How does a binder hold on to a surface where charged and oily groups sit side by side? The target here, a bacterial HTH MerR-type domain-containing protein, offers a largely helical site that mixes lysines, arginines and aspartates with aromatic rings and aliphatic side chains. Covering the nonpolar groups is generally favorable, but each polar group stripped of water needs a new partner.

The target sequence is: MSDEVVQEFFSIGDVCQLTDLKPHVLRYWESQFRFLNPAKNRSGNRVYQRREVELIQLVKHLLYTEKYTIDGARQRVDEHRKGGTIRVAAREALAVETLAELERELQQLAEILDGSAPLPPRDGGEASGKRGE

The binder is a nanobody, which starts as: EVQLQESGGGLVQAGGSLRLSCAASGSTISSYDVGWYRQAPGKQREVVAVILSDGSTLYVDSVKGRFTISRDNAKNTVYLQMNSLKPEDTAVYYCNVAIGYSEDDEEWGKGTLVTVSS

In silico complex, binder last:
């Protein structure tokens, strides 16, 4: 694969941003899925390879979109690993999620143009909680 | 800037109960995910239970049905109720608040020792 422009190593922060998962959830999944076992660097921080990010994306799709149980998701991933189809399955899952998100955004825009939903906040940088007690 | 202080550990006989507290100061933690972790002697630290900002909870299989994580936002405190304790639950228990995405954006407590005797 000649994708020099593709990041190969990811911090837990990179993974969480890409997958919209919080660190506690990701660590919980690592306890539930033995195939999720990232290396740790010399500082003890998790380092994920691209293939592990792909596995995480597939697990998220199976659990959240297709509503598999943890056991069901384990079985599905094991089938893809044995068949050598992890990357294909992960790409298909991401494509499904991307199209679903695009559809939601288009529906929201259509509702705004029709006048049935309020406009999004103009400058969404509302600070809260900092005005201290 | 968030500081966490665990309490409630101690020695208890098998079958007993303990309630751990993780009190936060410096900032509120109501909008963050909070986890309880434990480290048994000679083992790596492992997740035990998580309470997400939306109130949903996650438990590892070995504690499901016995442990309950909960949050009291008025007291800025997260609890771990541990019932039906077993000797294999013996560990130092830590709480962790995830403020951001990287491990540098997390705050760990100092830990509280739980010893379960047979």
């Amino acid at each position: 694969m000649s994708d020099e422009v593709v990041q190969e190593f990811f911090s837990i922060g990179d993974v969480c941003q890409l997958t919209d998962l919080k660190p506690h959830v990701l660590r919980y999944w690592e306890s539930q899925f033995r195939f999720l076992n990232p290396a740790k660097n010399r500082s003890g921080n998790r380092v994920y390879q691209r293939r592990e990010v792909e596995l995480i994306q597939l697990v998220k799709h199976l659990l959240y979109t297709e509503k598999y149980t943890i056991d069901g998701a384990r079985q599905r991933v094991d089938e893809h690993r044995k068949g050598g189809t992890i990357r294909v399955a992960a790409r298909e899952a991401l494509a499904v999620e991307t199209l679903a998100e695009l559809e939601r955004e288009l529906q929201q825009l259509a509702e705004i143009l029709d006048g049935s939903a309020p406009l999004p906040p103009r400058d969404g940088g509302e600070a809260s909680g900092k005005r201290g007690e | 800037e968030v500081q966490l202080q665990e309490s409630g550990g101690g020695l208890v006989q098998a079958g007993g109960s303990l309630r751990l507290s993780c009190a936060a100061s410096g900032s509120t933690i109501s909008s963050y995910d909070v986890g309880w972790y434990r480290q048994a002697p000679g083992k790596q630290r492992e997740v035990v239970a998580v309470i997400l900002s939306d109130g949903s909870t996650l438990y590892v299989d070995s504690v499901k049905g016995r442990f309950t994580i909960s949050r009291d936002n008025a007291k800025n405190t997260v609890y771990l109720q541990m019932n039906s304790l077993k000797p294999e639950d013996t560990a130092v228990y830590y709480c962790n608040v995830a403020i951001g995405y990287s491990e540098d954006d997390e705050e760990w407590g100092k830990g509280t020792l739980v010893t379960v005797s047979s």

Residues are numbered sequentially along each chain, with no antibody scheme applied. All structures and effects on binding come from computation, and none is measured. In each trial a script picks mutations and applies them to the template, meaning the best design so far.

In the starting model, binder Tyr37, Val50 and Asn96 gather around target His24. From the binder's CDR3 loop, Glu103 forms salt bridges with target Arg27 and Arg46, and Glu106 also pairs with Arg27.

Does a variant with Val50 to Ser, Asn96 to Ser and Ser102 to Thr retain less affinity than the template? Yes, it is predicted to retain far less. Val50 and Asn96 both rest against target His24, with Asn96 also hydrogen bonding to it, while Ser102 only grazes target Gly13. Smaller serines may leave the histidine poorly enclosed, but the variant cannot be placed reliably, so its contacts are unknown.

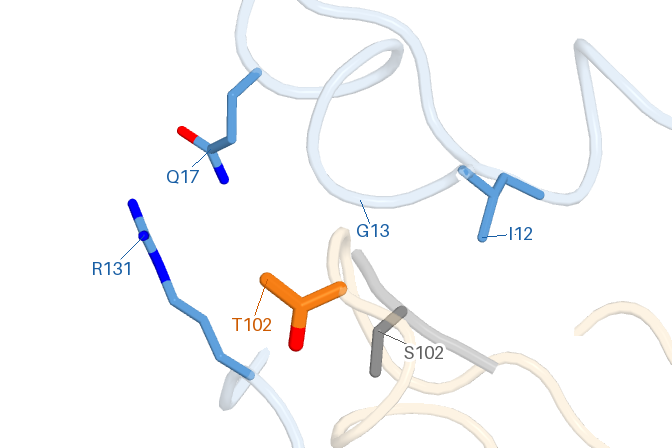
Binder Ser102 to Thr is shown near target Ile12, Gly13 and Gln17, with the old side chain gray, the new one orange and target residues blue. Here and below, any dashes link polar atoms that lie close in one sampled model; a bond that most other predictions lack is treated as absent in the text.

What is the binding outcome of Gly35 to Met? A large predicted reduction. This CDR1 glycine lies just within reach of target His24, and with methionine there no dependable binding geometry emerges. Since the mutation comes alone, the loss belongs to it, probably because a long side chain takes space that the histidine needs.

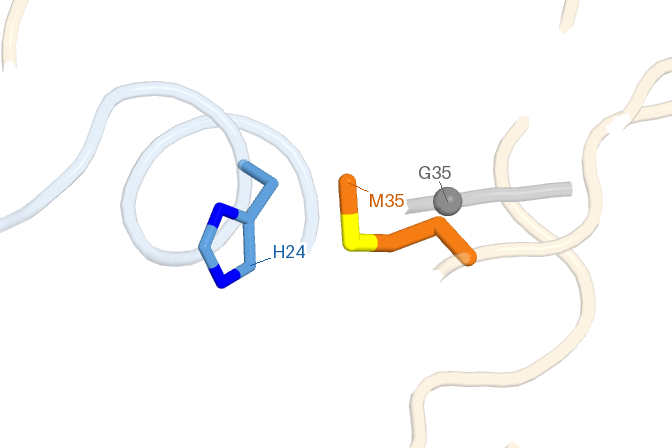
Binder Gly35 to Met is shown beside target His24.

Do Asp33 to Tyr, Glu103 to Ser and Glu106 to Val enhance binding? No, they sharply reduce predicted binding. In the template, Asp33 lies against target Lys22, and the glutamates touch target Ile12 and Pro23 besides pairing with the arginines. The variant's position is uncertain, though removing three acids from beside a basic patch plausibly costs attraction.

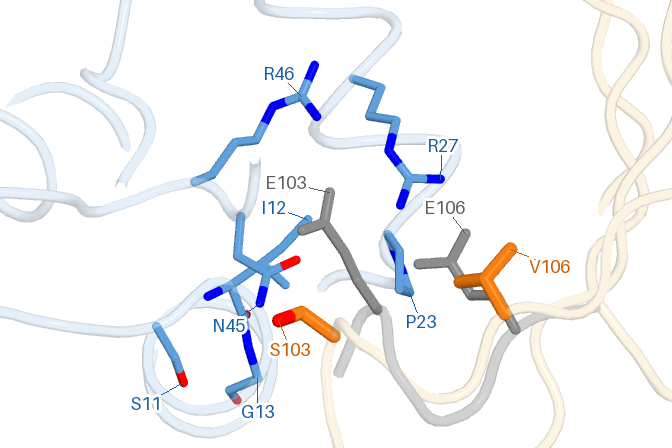
Binder Glu103 to Ser and Glu106 to Val are overlaid on the template's pose near target Ile12, Pro23, Arg27 and Arg46.

Is less affinity retained with Leu58 to Ile, Tyr101 to Asp and Glu103 to Asp? Yes, the computed affinity is lower. Leu58 normally meets target Tyr28, and Tyr101 covers target Cys16, Gln17 and Lys22. Losing that ring and shortening the acid that reaches the target's arginines could both matter, but the model is too unsure to tell.

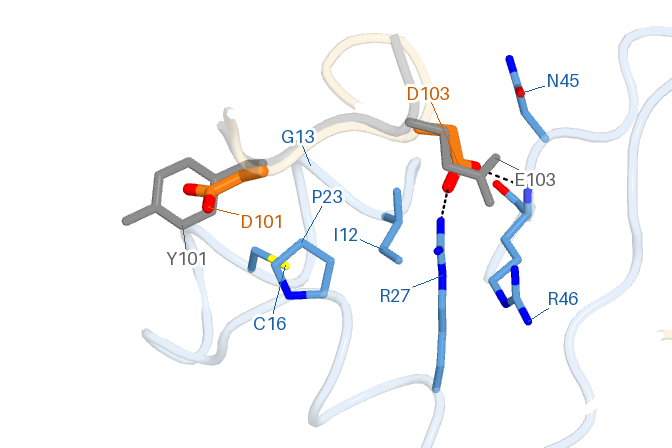
Binder Tyr101 to Asp and Glu103 to Asp appear with target Ile12, Cys16, Arg27 and Arg46.

What happens to binding with Asp33 to Lys, Tyr101 to Arg and Ser102 to Thr? It is predicted to fall steeply. Asp33 and Tyr101 both touch target Lys22, so making both positive may cause repulsion. That remains an inference, as the variant has no trustworthy pose.

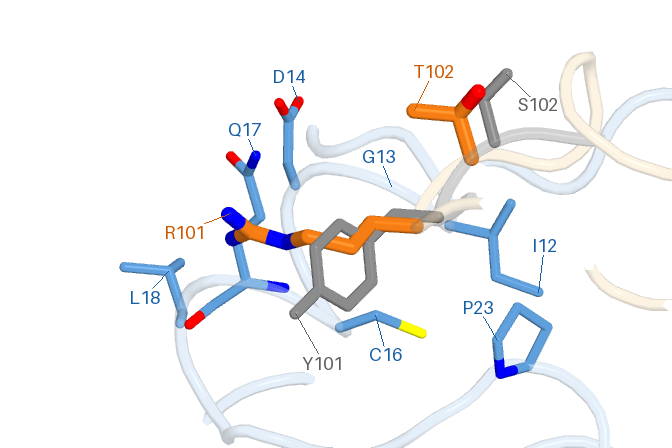
Binder Tyr101 to Arg and Ser102 to Thr are laid onto the template's pose near target Gly13, Asp14, Cys16 and Gln17.

Does combining Ser56 to Arg, Asn96 to Met and Tyr101 to Lys enhance binding? Yes, predicted binding improves, and this variant becomes the template. Met96 gives up the asparagine's side-chain hydrogen bond to target His24, keeps the backbone one, and lies against both His24 and target Arg27. Lys101 still touches target Cys16, and its backbone bonds to that of target Gly13. Position 56 has no lasting contact before or after.

Elsewhere, binder Asp33 gains a salt bridge to target Lys22, and binder Glu103 reaches target Asn45. Flexible methionine may fit well around the histidine, but no single mutation can claim the gain.

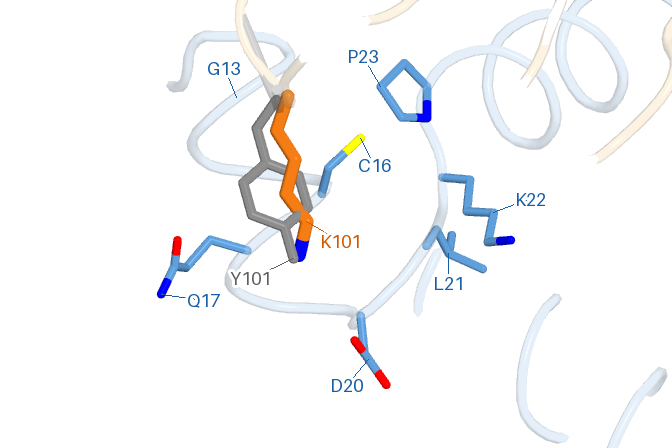
Binder Tyr101 to Lys is shown among target Gly13, Cys16, Gln17 and Asp20.

Does the Ser102 to Tyr variant hold less affinity than this template? No, it is predicted to hold more, and the mutation is carried forward. Where serine merely brushes target Gly13, tyrosine lies across Gly13 and target Asp14 and hydrogen bonds to the aspartate. A glycine leaves the helix surface open, which likely gives the ring somewhere to settle. The gain comes even though binder Glu103 loses its salt bridge to target Arg27.

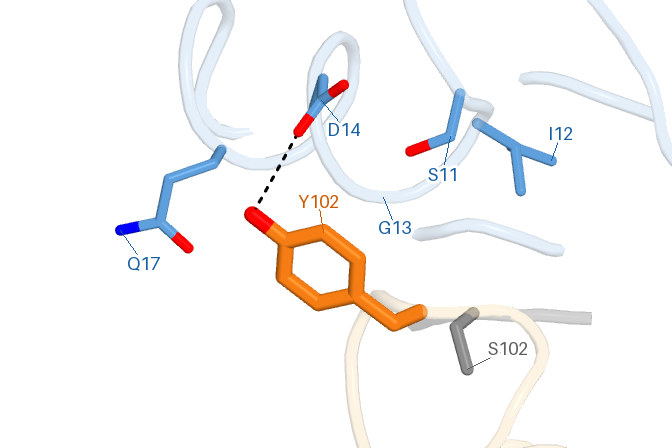
Binder Ser102 to Tyr is shown with target Ile12, Gly13, Asp14 and Gln17.

What is the outcome of Asp54 to Tyr, Arg56 to Leu and Met96 to Tyr? A large drop in computed binding. Neither CDR2 position, 54 or 56, touches the target consistently in the template, whereas Met96 sits against target His24. Suspicion therefore falls on a rigid ring crowding the histidine, although no reliable structure confirms it.

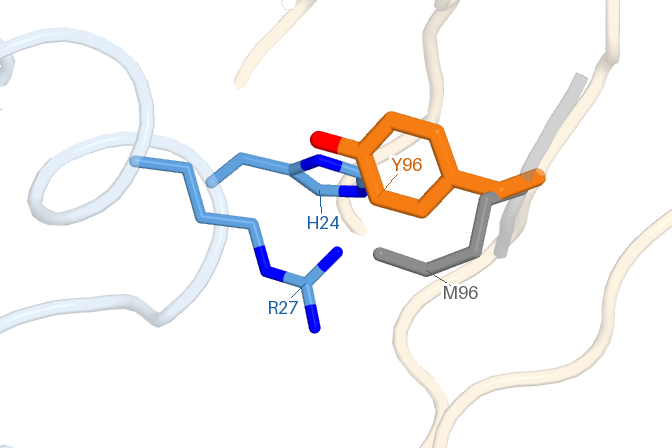
Binder Met96 to Tyr is superimposed on the template's pose beside target His24 and Arg27.

Is binding enhanced by Gly35 to Ser, Val97 to His and Lys101 to Gly? No, it is expected to be much weaker. Gly35 and Val97 both skim target His24, and in this template Lys101 touches target Cys16 and Gln17 and pairs with target Asp20. The new arrangement is unresolved, but the mutations add bulk near the histidine, remove a charge partner and may loosen CDR3.

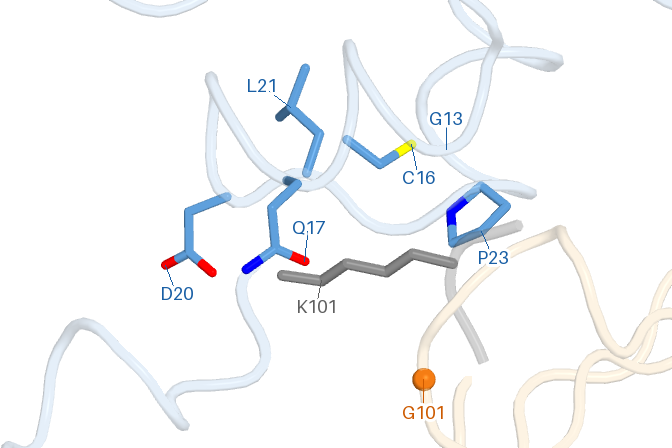
Binder Lys101 to Gly is overlaid on the template's pose near target Cys16, Gln17 and Asp20.

Does the binder keep less affinity with Gly35 to Asn, Leu58 to Gln and Gly100 to Asn? Yes, far less in the prediction. The glycines lie at the edges of target His24 and Pro23 respectively, and Leu58 gives target Tyr28 a nonpolar neighbor. Polar amides might crowd these spots or be costly to bury, though the model cannot say where they end up.

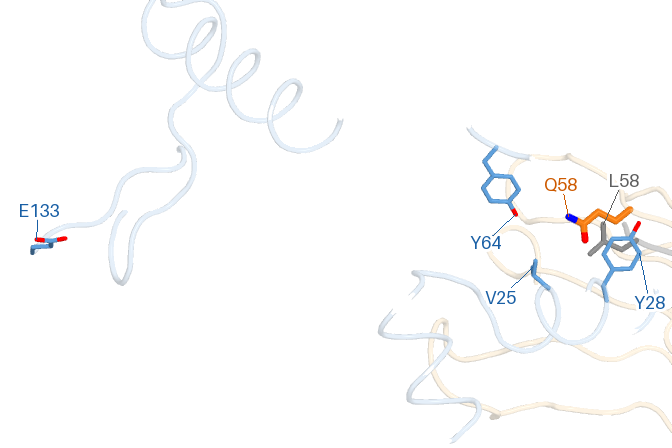
Binder Leu58 to Gln appears with target Val25 and Tyr28.

How does binding fare with Gly35 to Lys, Tyr59 to Leu and Gly100 to Asp? It suffers a large predicted reduction. The same two glycines now become charged, and the complex is again poorly defined. Tyr59 bonds to target Tyr28 through the backbone, a contact that leucine could in principle keep, so the glycine replacements seem the likelier cause.

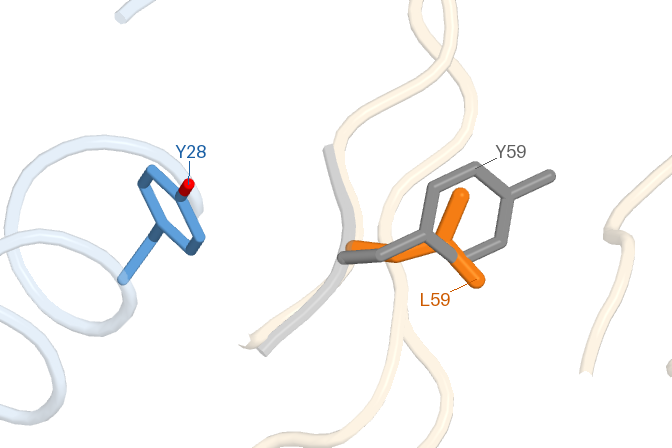
Binder Tyr59 to Leu is laid onto the template's pose beside target Tyr28.

Do Ser53 to Phe, Met96 to His and Gly100 to Lys strengthen binding? No, modelled binding is far weaker. Ser53 and Gly100 make only glancing contact with target Lys22 and Pro23 respectively, and both grow considerably. Position 96 again receives a ring next to target His24. Crowding would fit, but there is no credible pose to check it against.

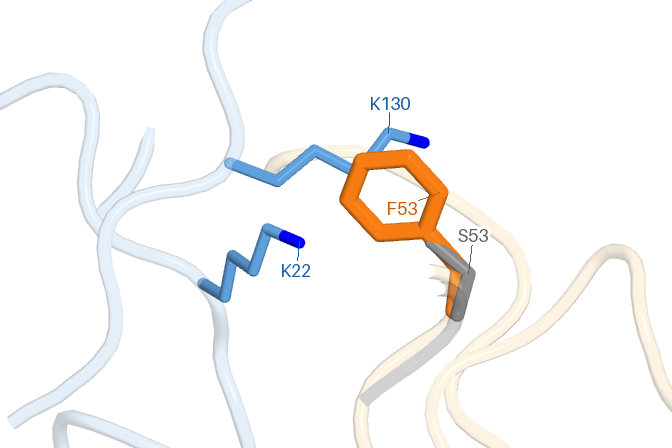
Binder Ser53 to Phe is superimposed on the template's pose with target Lys22 and Lys130.

Does a variant with Leu58 to Tyr, Ile99 to Phe and Glu106 to Trp retain less affinity? No, it is predicted to hold more, and it becomes the template. Trp106 trades the glutamate's salt bridge with target Arg27 for contact with target Ile12 and Pro23, nonpolar surfaces that should suit a broad indole ring. Tyr58 keeps the contact with target Tyr28, and position 99 still has no steady partner.

Binder Leu52 now meets target Lys22 and Val25, while binder Asp33 stops packing against target His24 and binder Tyr59 loses its bond to target Tyr28. The tryptophan is a tempting explanation, but this trial does not isolate it.

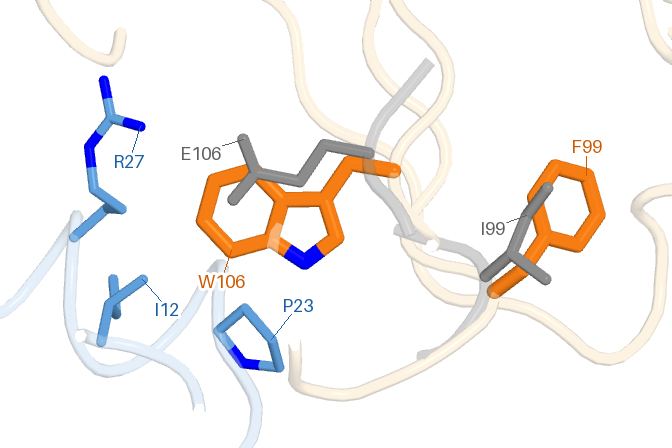
Binder Glu106 to Trp and Ile99 to Phe are shown with target Ile12, Pro23 and Arg27.

What follows from Tyr102 to Ser, Glu103 to Asp and Trp106 to Asp? A large loss of predicted binding. Both new aspartates form salt bridges with target Arg27, and Asp103 also pairs with target Arg46. However, the rings covering target Gly13, Asp14, Ile12 and Pro23 are gone, and binder Lys101 comes away from target Cys16 and Gln17. The added charge pairs apparently cannot replace this packing, perhaps because water competes well for charged groups.

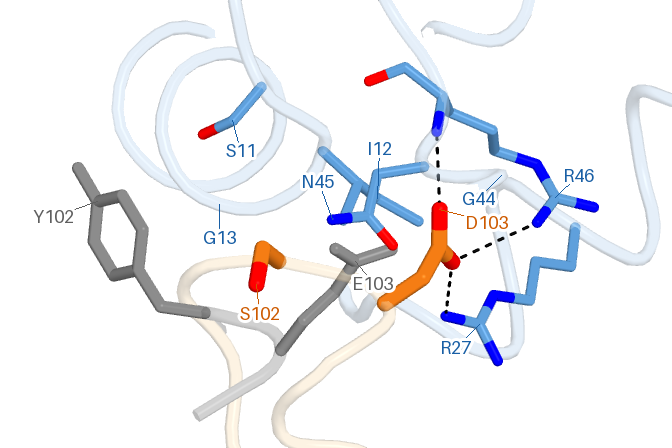
Binder Glu103 to Asp and Tyr102 to Ser appear with target Ile12, Gly13, Arg27, Asn45 and Arg46.

Does Ala98 to Gly enhance binding? No, it reduces predicted binding, so the template stands. Alanine lightly touches target Pro23 and His24, while glycine reaches only His24, and binder Gly35 loses a backbone hydrogen bond to that histidine. The methyl group may fill a small gap or steady the base of CDR3.

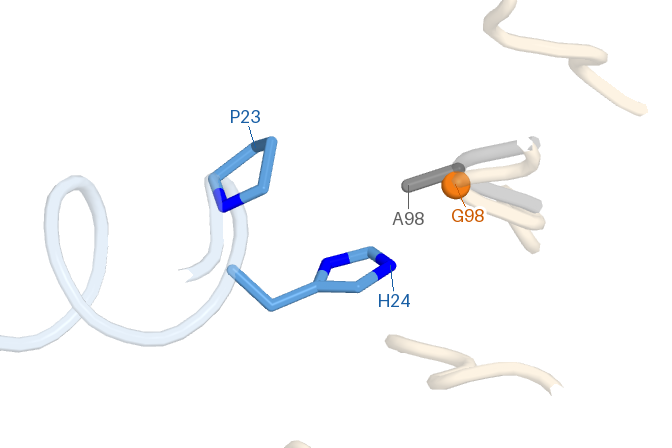
Binder Ala98 to Gly is shown beside target Pro23 and His24.

The best design thus carries Ser56 to Arg, Leu58 to Tyr, Asn96 to Met, Ile99 to Phe, Tyr101 to Lys, Ser102 to Tyr and Glu106 to Trp. It is predicted to bind far better than the start, with a confidently modelled interface.

Its sequence is: EVQLQESGGGLVQAGGSLRLSCAASGSTISSYDVGWYRQAPGKQREVVAVILSDGRTYYVDSVKGRFTISRDNAKNTVYLQMNSLKPEDTAVYYCMVAFGKYEDDWEWGKGTLVTVSS

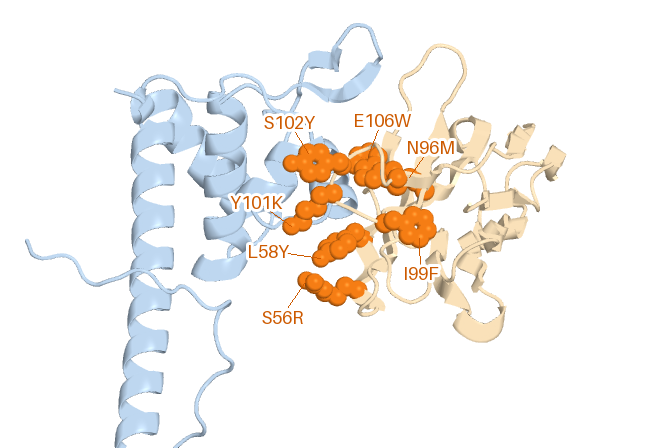
The whole final complex shows the target in pale blue and the binder in pale orange, with side chains that differ from the start as orange spheres.

What, then, does this target want from a binder? The predictions favor a close fit around target His24, supplied by binder Asp33, Gly35, Tyr37, Val50 and Met96, with alanine preferred to glycine at nearby position 98. Around this center they favor aromatic cover: binder Tyr102 over target Gly13 and Asp14, binder Trp106 against target Ile12 and Pro23, and binder Tyr58 beside target Tyr28. Of those rings, only Tyr102 is shown to help on its own. The favored design also matches charges, pairing binder Asp33 with target Lys22 and binder Lys101 with target Asp20.

The predictions disfavor every variant tried with a side chain at binder position 35. They also disfavor rings at 96 and replacements of Asp33 or Gly100, although these are tested only alongside other mutations. And despite the target's inviting arginines, they favor keeping the aromatic packing of CDR3 over exchanging it for more salt bridges.